Nanobody substitutions against an Actinomycetes YlxR domain-containing protein

Target, YlxR domain-containing protein from Actinomycetes (possibly one domain of it): MRTCLGCRERDSRSDLVRLVAIGPATVVVDERRSAPGRGGWLHPRQTCLELALRRGAVARALRLQPPVDTSAVVSRMAELVGAQHRPAGSER

Binder, nanobody starting template, numbered sequentially along the chain: QVQLVESGGGLVRTGGSLRLSCAASGSISRFLFFKWYRQAPGLQREWIATIWINGIVNYASSVEGRFTGSRENEETVYLYLNNLEPEDTAVYYCEVLDNRYHKPYWGQGTQVTVSS

Structure prediction before any mutation:
């Protein structure tokens, strides 16, 4: 179980996305959930991402000083959120 | 700092179409997403769509199928409003979130008026 940085609710690790730093100011998604070091956890939902970003929770959880580049996280989250919202007929 | 300019609003008849644009300038930062909102007189601001950094778009159910968002480039997005109804009359606002400090920026809005 881990706590989402956005909504602050606990959920299974399998239902959350793990975020890690790959330098002093860059955050990425840890696809395999196996990277060493400090991690943050986030539901793959637009609202949770936005809450976490606007509150500075990502930087704070990873012990980073702003400015922090989260563009890779946001791109990946958009894909994950989009996959959840596609109805069966939208693939055309 | 970042400056936002919405444009493309106007007066249109029921069933008509408009293209709104939102242009962000004044920063070398990337923008994580553009959000479209609208506010009719006396009502609360309503979220309409989010255009993500990679061009994916999410819509509110109230406009899905009628409105289409697209990303022209890193600093400009469009919102195509189709099959407009009088209930779509509102000031349409754009908001961006920058990549460096995750600060929100808002424009002044563009008026859309739909007549019968």
């Amino acid at each position: 179980m881990r706590t989402c940085l956005g909504c602050r609710e606990r959920d299974s690790r399998s239902d959350l996305v793990r975020l890690v730093a790959i330098g002093p100011a860059t955050v990425v998604v840890d696809e395999r959930r196996s990277a060493p070091g400090r991690g943050g956890w986030l539901h793959p939902r637009q609202t949770c991402l936005e809450l976490a970003l606007r509150r500075g929770a990502v930087a704070r959880a990873l012990r980073l000083q702003p400015p922090v580049d989260t563009s890779a996280v946001v791109s990946r989250m958009a894909e994950l959120v989009g996959a959840q919202h596609r109805p069966a007929g939208s693939e055309r | 700092q970042v400056q936002l300019v919405e444009s493309g609003g106007g007066l249109v008849r029921t069933g008509g179409s408009l293209r709104l644009s939102c242009a962000a300038s004044g920063s070398i930062s990337r923008f994580l997403f553009f959000k479209w909102y609208r506010q009719a007189p006396g009502l609360q601001r309503e979220w309409i769509a989010t255009i993500w950094i990679n061009g994916i778009v999410n819509y509110a159910s109230s406009v899905e199928g009628r409105f289409t968002g697209s990303r022209e480039n890193e600093e400009t997005v469009y919102l195509y409003l189709n099959n407009l109804e009088p209930e779509d009359t509102a000031v349409y606002y754009c908001e961006v979130l920058d990549n460096r400090y995750h600060k929100p920026y808002w424009g002044q809005g563009t008026q859309v008026t739909v007549s019968s």

Every structure and every binding outcome below came from computational prediction; none was measured.

1. The first variant carried T50->A in CDR2. In the template, the binder's T50 hydrogen-bonded to the target's Q46 and rested against it. In the event of T50->A, affinity for the target was predicted to decrease, so the template was kept. A50 made only marginal contact with Q46, although the binder's W52 gained contacts with M77 and V81. The likely reason is polarity: alanine has no hydroxyl with which to hydrogen-bond to the glutamine.

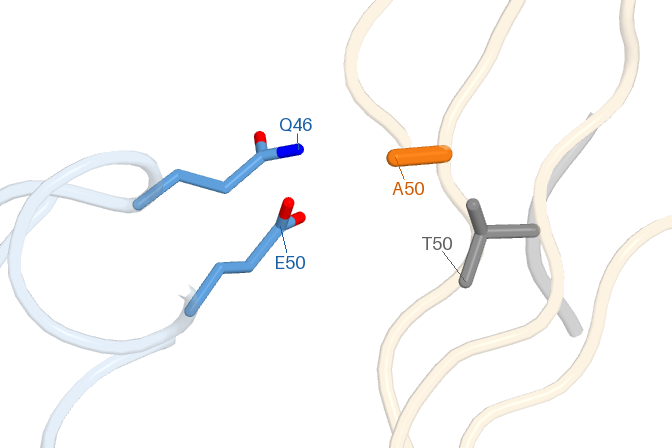
Close-up of T50->A, with the old side chain gray, the new one orange and the target's Q46 and E50 blue. Here and below, any dashes link polar atoms that lie close in one sampled model; the description keeps to bonds found in a majority of the models.

2. This variant combined W52->F and I53->L in CDR2 with R100->Q in CDR3. W52 had covered the target's Q46, L49, V74 and A78; I53 had sat on V74 and S75; R100 had touched P67 and shared a backbone-to-backbone hydrogen bond with V68. What the triple variant did to binding, relative to the template, was predicted to be a reduction, and none of it was carried forward. F52 kept V74 and A78 but lost Q46 and L49, L53 had only slight contact with S71 and S75, and Q100 kept P67 without the backbone bond. Phenylalanine's smaller ring may explain the narrower coverage at 52, but the three effects cannot be separated.

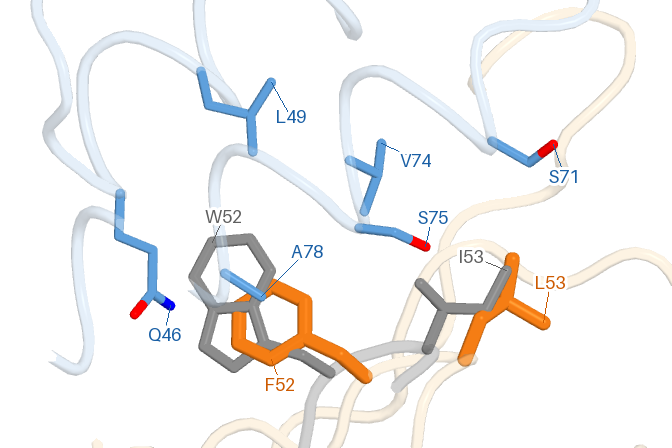
Close-up of W52->F and I53->L near the target's Q46, L49, S71, V74, S75 and A78.

3. L97->Y was tried in CDR3, where the binder's L97 lay against the target's L53 and R54. The L97->Y variant's affinity for the target was estimated to be close to that of the template, which stayed unchanged. Y97 kept R54 but gave up L53. Nearby, N99 lost its contact with D69 and its hydrogen bond to the backbone of S71, while the binder's K35 no longer sat close to the like-charged R54. Easing that repulsion may have offset the lost contacts.

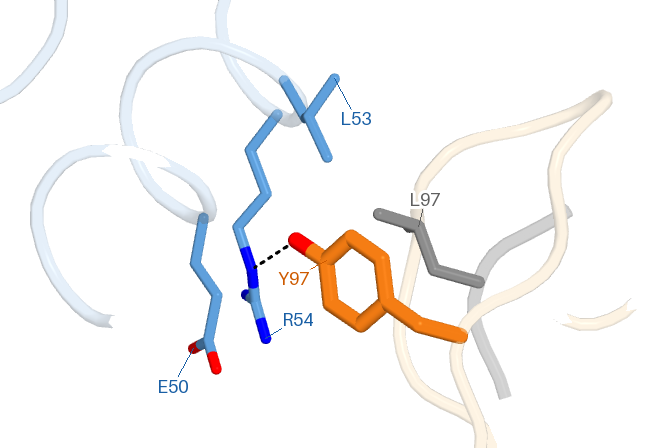
Close-up of L97->Y beside the target's E50, L53 and R54.

4. H102->T replaced a CDR3 histidine that rested against the target's L53 and T70 and hydrogen-bonded to T70. Now, when it came to H102->T, binding to the target was predicted to get worse, and the template kept its histidine. T102 made only glancing contact with L53 and R54. N99 also lost its contact and hydrogen bond with D69, along with its bond to the backbone of T70. Threonine is smaller and lacks the aromatic ring, which probably left this patch poorly filled.

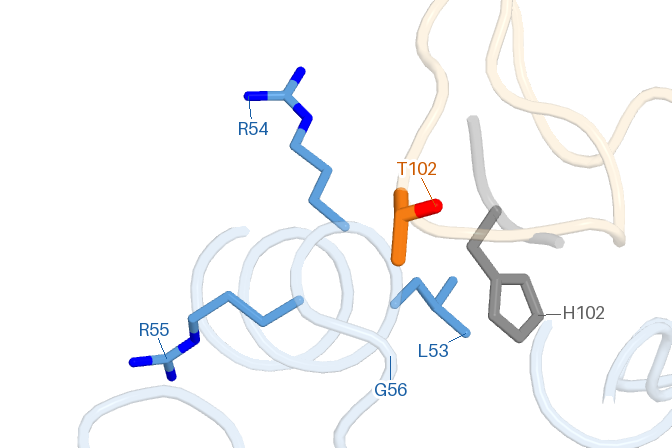
Close-up of H102->T near the target's L53 and R54, with the old binder laid onto the new pose.

5. L32->W enlarged a CDR1 side chain that sat against the target's S71 and V74. For binding to the target, L32->W was predicted to be strongly detrimental, and L32 stayed in the template. The model settled on no reliable placement for the variant, so its contacts cannot be read. The much larger tryptophan may simply not have fitted where leucine did.

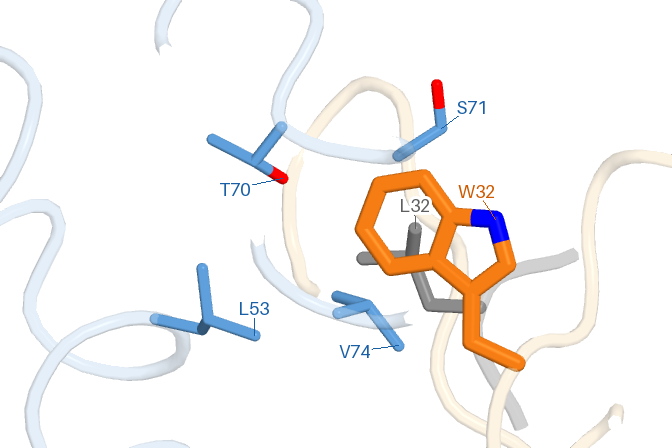
Close-up of L32->W by the target's L53, T70, S71 and V74.

6. R100->G removed the side chain of the CDR3 arginine, which touched the target's P67 while its backbone hydrogen-bonded to the backbone of V68. In the event of R100->G, affinity for the target was predicted to increase, and G100 entered the template. The contact with P67 disappeared, but the backbone bond to V68 remained. The binder's F33 gained V74 and W52 gained M77, while N99 lost its bond to the backbone of S71. The arginine's charge had no recorded partner on the target, so losing it probably cost little.

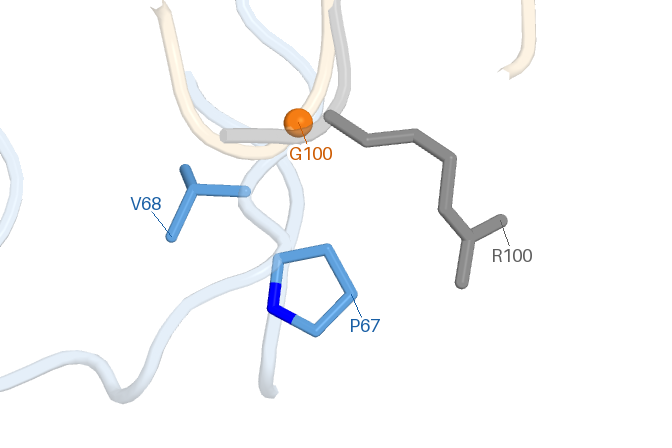
Close-up of R100->G beside the target's P67 and V68.

7. G100->E put a negative charge at the same CDR3 position, where G100 held only the backbone bond to V68. What the G100->E variant did to binding, relative to the template, was predicted to be a reduction, and glycine was retained. E100 rested on P67, but the backbone bond to V68 was gone. N99 regained its hydrogen bond to the backbone of S71, apparently without making up the difference. A charged side chain likely gains little from a nonpolar proline.

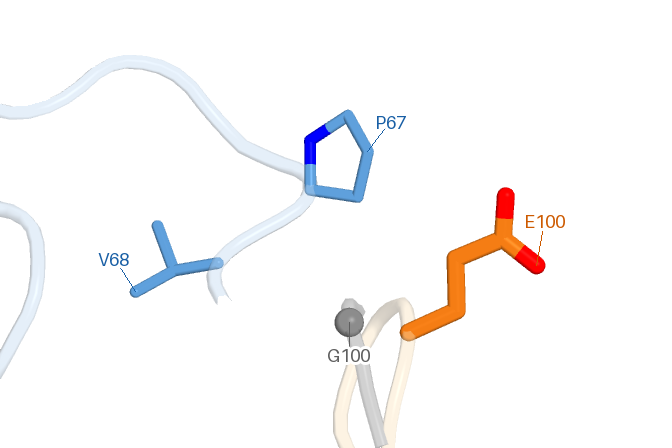
Close-up of G100->E beside the target's P67 and V68.

8. L32->I returned to the CDR1 leucine in contact with the target's S71 and V74, this time with a side chain of equal size but different branching. The L32->I variant's affinity for the target was estimated to be lower than that of the template, so L32 stayed. I32 kept V74 and lost S71. F33 also lost V74, and H102 lost its contact with V68 and its hydrogen bond to that residue's backbone; N99 gained a bond to the backbone of S71. The change in shape probably suited this spot less well.

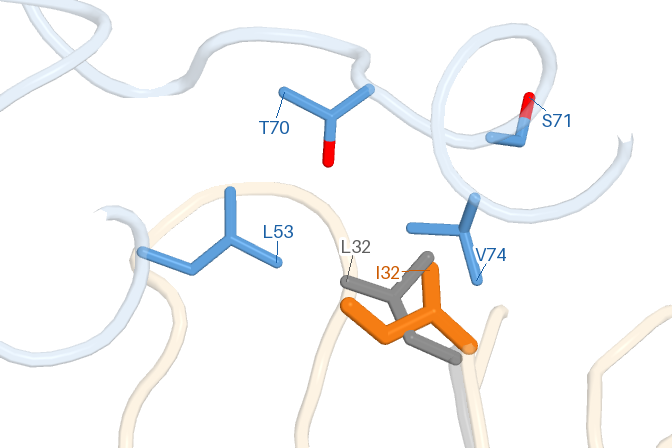
Close-up of L32->I by the target's L53, T70, S71 and V74.

9. Three substitutions came together here: I28->T in CDR1, I53->N in CDR2 and G100->L in CDR3. I28 had no steady contact with the target, I53 touched S71, V74 and S75, and G100 held its backbone bond to V68. Now, when it came to this trio, binding to the target was predicted to get worse, and all three were dropped. T28 still touched nothing steadily. N53 hydrogen-bonded to S75 and to the backbones of S71 and S75, while L100 kept the backbone bond and added P67 and D69. Against those gains, F33 lost V74, W52 lost M77 and N99 lost its contact with D69. The contacts do not show which substitution was responsible.

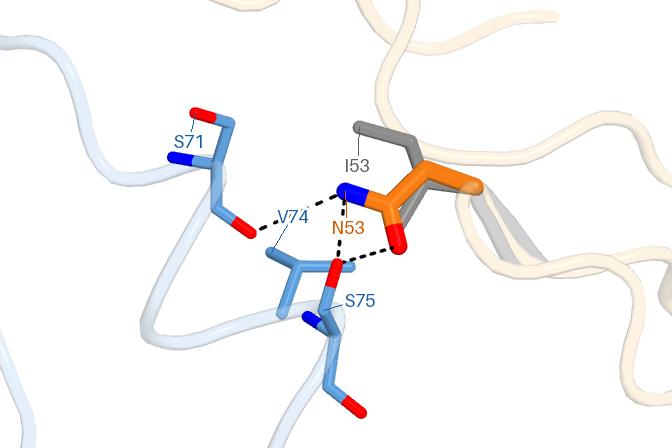
Close-up of I53->N near the target's S71, V74 and S75.

10. P104->S changed a CDR3 proline that lay against the target's R54. For binding to the target, P104->S was predicted to be beneficial, and S104 joined G100 in the template. S104 hydrogen-bonded to R54, and the binder's W47 gained contact with R92. A polar serine probably suits the charged arginine better than a nonpolar proline does.

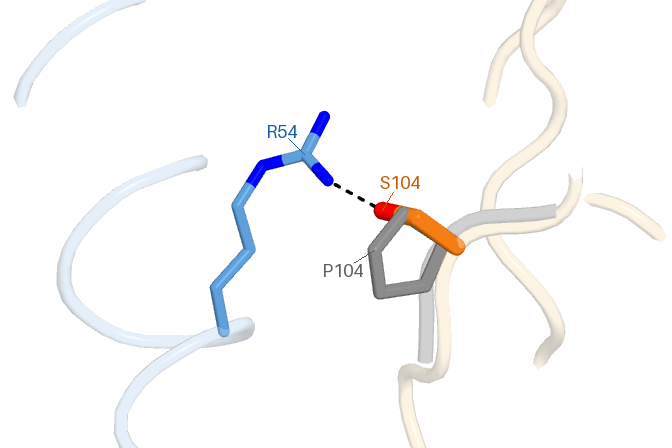
Close-up of P104->S at the target's R54.

11. N99->T altered a CDR3 asparagine that hydrogen-bonded to the target's D69 and T70 and to the backbone of T70. In the event of N99->T, affinity for the target was predicted to stay put, and the template was not changed. The whole pose shifted. T99 hydrogen-bonded to T70 and rested against T70 and L53, while F31 picked up V68, D69 and S71. In exchange, L32 lost S71 and V74, and T50 lost its contact with Q46. These gains and losses may have roughly balanced.

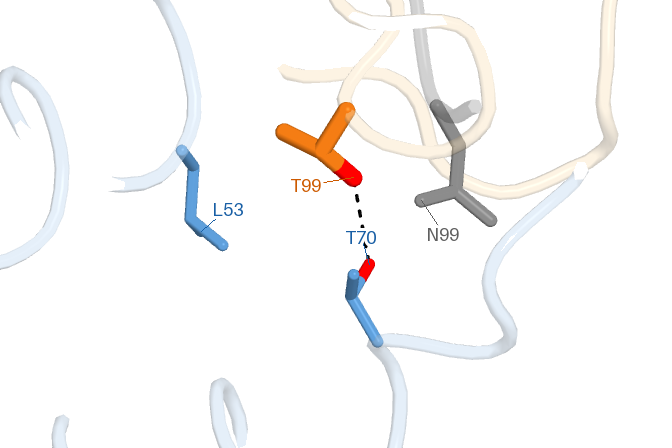
Close-up of N99->T near the target's L53 and T70, with the old binder laid onto the new pose.

12. This variant joined F33->H in CDR1 to G100->L and Y101->R in CDR3. F33 had rested on the target's E50, G100 had held the backbone bond to V68, and Y101 had covered P66 and P67. What the combination did to binding, relative to the template, was predicted to be a large reduction, and none of it was kept. No dependable pose emerged, so new contacts cannot be described. Replacing the aromatic Y101 with a charged arginine beside two prolines may have hurt, but the trio does not isolate it.

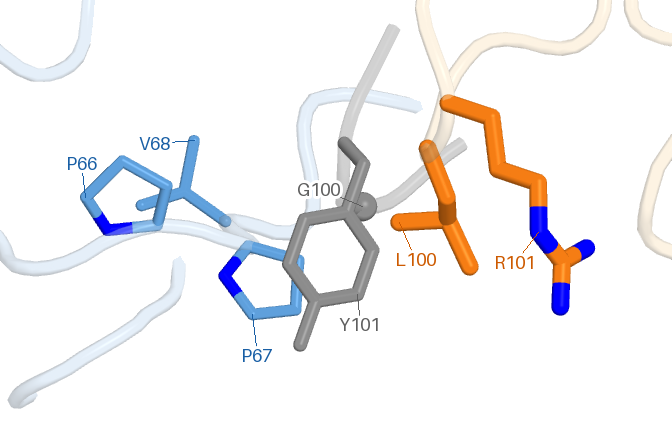
Close-up of G100->L and Y101->R by the target's P66, P67 and V68.

13. G100->K placed a positive charge where G100 offered the target only its backbone bond to V68. The G100->K variant's affinity for the target was estimated to be far lower than that of the template, which kept glycine. K100 touched P67, but the bond to V68 was lost, as were W52's contact with M77 and H102's hydrogen bond to the backbone of V68. As with glutamate, a charge beside proline had no evident partner.

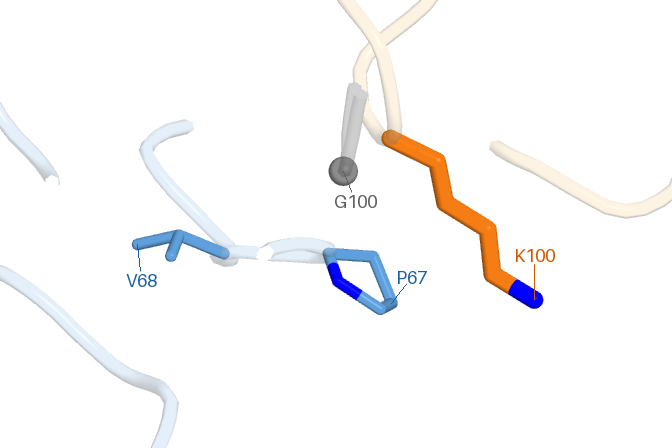
Close-up of G100->K beside the target's P67 and V68.

14. R30->K exchanged one positive CDR1 side chain for another; R30 had only brushed the target's S71. Now, when it came to R30->K, binding to the target was predicted to stay where it was, and R30 remained. K30 made no steady contact. With so little at stake in the original contact and the charge preserved, a flat result is unsurprising.

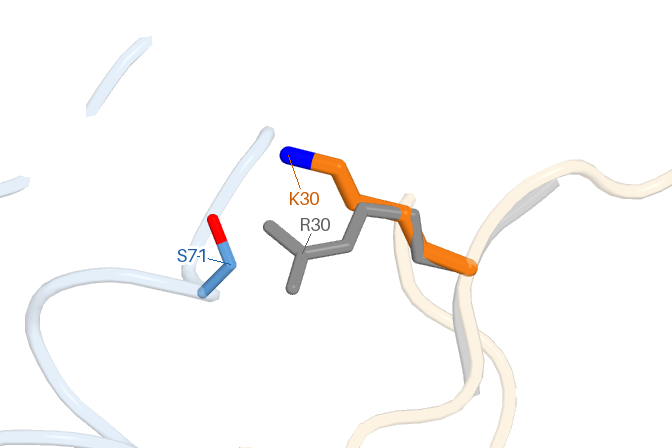
Close-up of R30->K near the target's S71.

15. T50->A and I53->Y in CDR2 were combined with Y101->A in CDR3. T50 had hydrogen-bonded to the target's Q46, I53 had touched S71, V74 and S75, and Y101 had covered P66 and P67. For binding to the target, the combination was predicted to be strongly detrimental, and the template stood. No trustworthy pose was obtained. T50->A had already looked unfavorable alone, and alanine at 101 removes a whole aromatic ring, but the shares of the three cannot be divided.

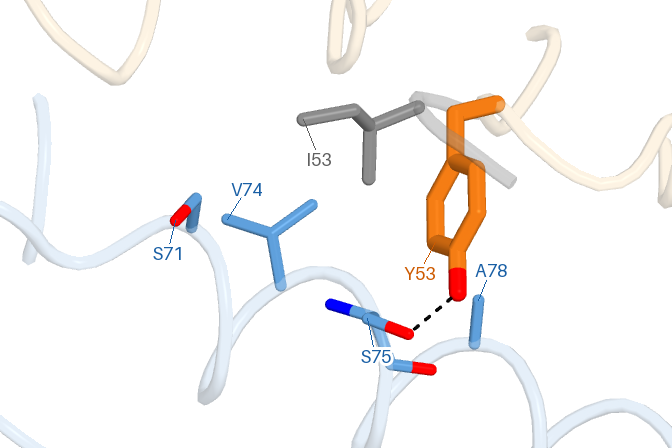
Close-up of I53->Y near the target's S71, V74, S75 and A78.

16. F34->M in CDR1, I53->N in CDR2 and D98->I in CDR3 were made together. F34 and D98 had no steady contact with the target, while I53 touched S71, V74 and S75. In the event of this trio, affinity for the target was predicted to increase, and all three entered the template. N53 kept V74 and S75 and hydrogen-bonded to S75 and to the backbones of S71 and S75. M34 and I98 still made no steady contact, W47 lost R92, and H102 lost its bond to the backbone of V68. Asparagine's polarity offers a plausible reason, but any of the three may have contributed.

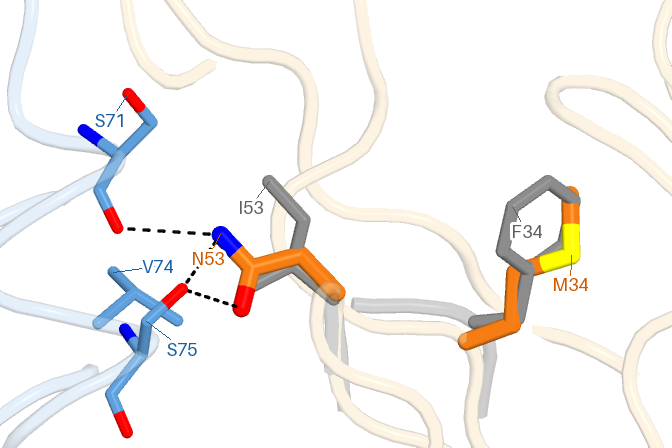
Close-up of I53->N and F34->M, with the target's S71, V74 and S75.

17. K103->R swapped one positive CDR3 side chain for another at a position without steady target contact. What the K103->R variant did to binding, relative to the template, was predicted to be essentially nothing, and K103 stayed. R103 made no steady contact either, which is consistent with the flat result.

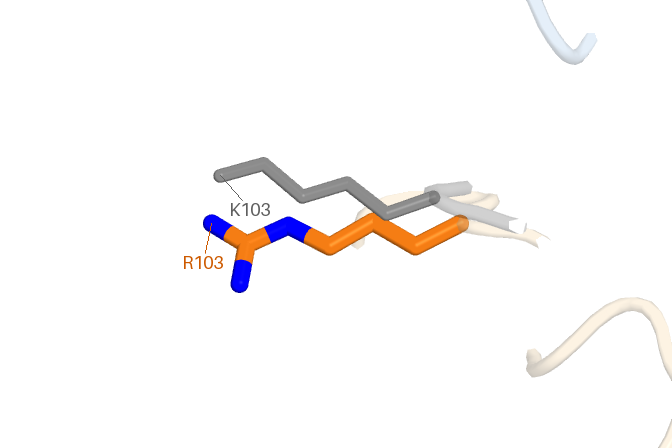
Close-up of K103->R, with no target residue close enough to be drawn.

The overall best was therefore the template carrying R100->G, P104->S, F34->M, I53->N and D98->I, with a predicted affinity far above that of the starting design.

Final binder sequence: QVQLVESGGGLVRTGGSLRLSCAASGSISRFLFMKWYRQAPGLQREWIATIWNNGIVNYASSVEGRFTGSRENEETVYLYLNNLEPEDTAVYYCEVLINGYHKSYWGQGTQVTVSS

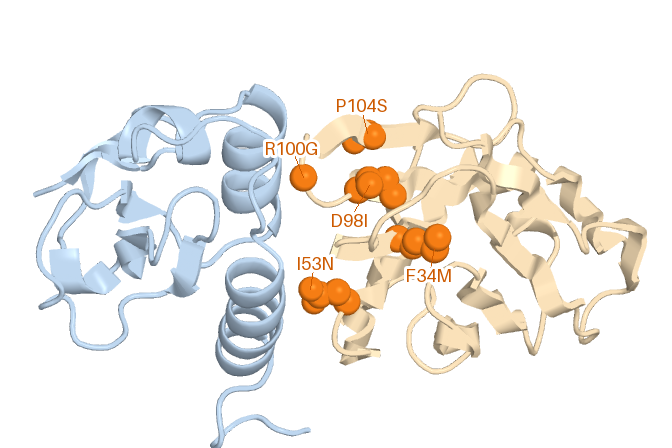
The whole final complex, target pale blue and binder pale orange, with the side chains that differ from the start as orange spheres.

The predictions favor a binder that meets this target with a few well-matched side chains. In CDR1, position 32 wants leucine against S71 and V74; both isoleucine and tryptophan looked worse. In CDR2, position 50 wants a hydroxyl for Q46, and W52 spans Q46, L49, V74, M77 and A78, though its replacement by phenylalanine was tested only in company. Asparagine at 53 bonds well on paper around S71 and S75, yet it appeared in one losing and one winning combination, so its value remains unproven.

In CDR3, position 100 favors glycine. Glutamate and lysine both fared worse there, and glutamine and leucine appeared only in losing combinations. H102 should stay for L53 and T70, and a small polar serine at 104 suits R54. Positions 97 and 99 tolerated tyrosine and threonine, respectively. An aromatic at 101 over P66 and P67 looks worth keeping, as does F33 against E50, but both were changed only alongside other residues. The salt bridges from K35 to E50 and from E95 to R54 persisted in the final model and were never tested.

What to avoid, on these predictions, is a charge at 100 facing P67, a bulkier residue at 32, and the loss of hydrogen-bonding side chains at 50 and 102. Charge-preserving swaps at 30 and 103 changed little.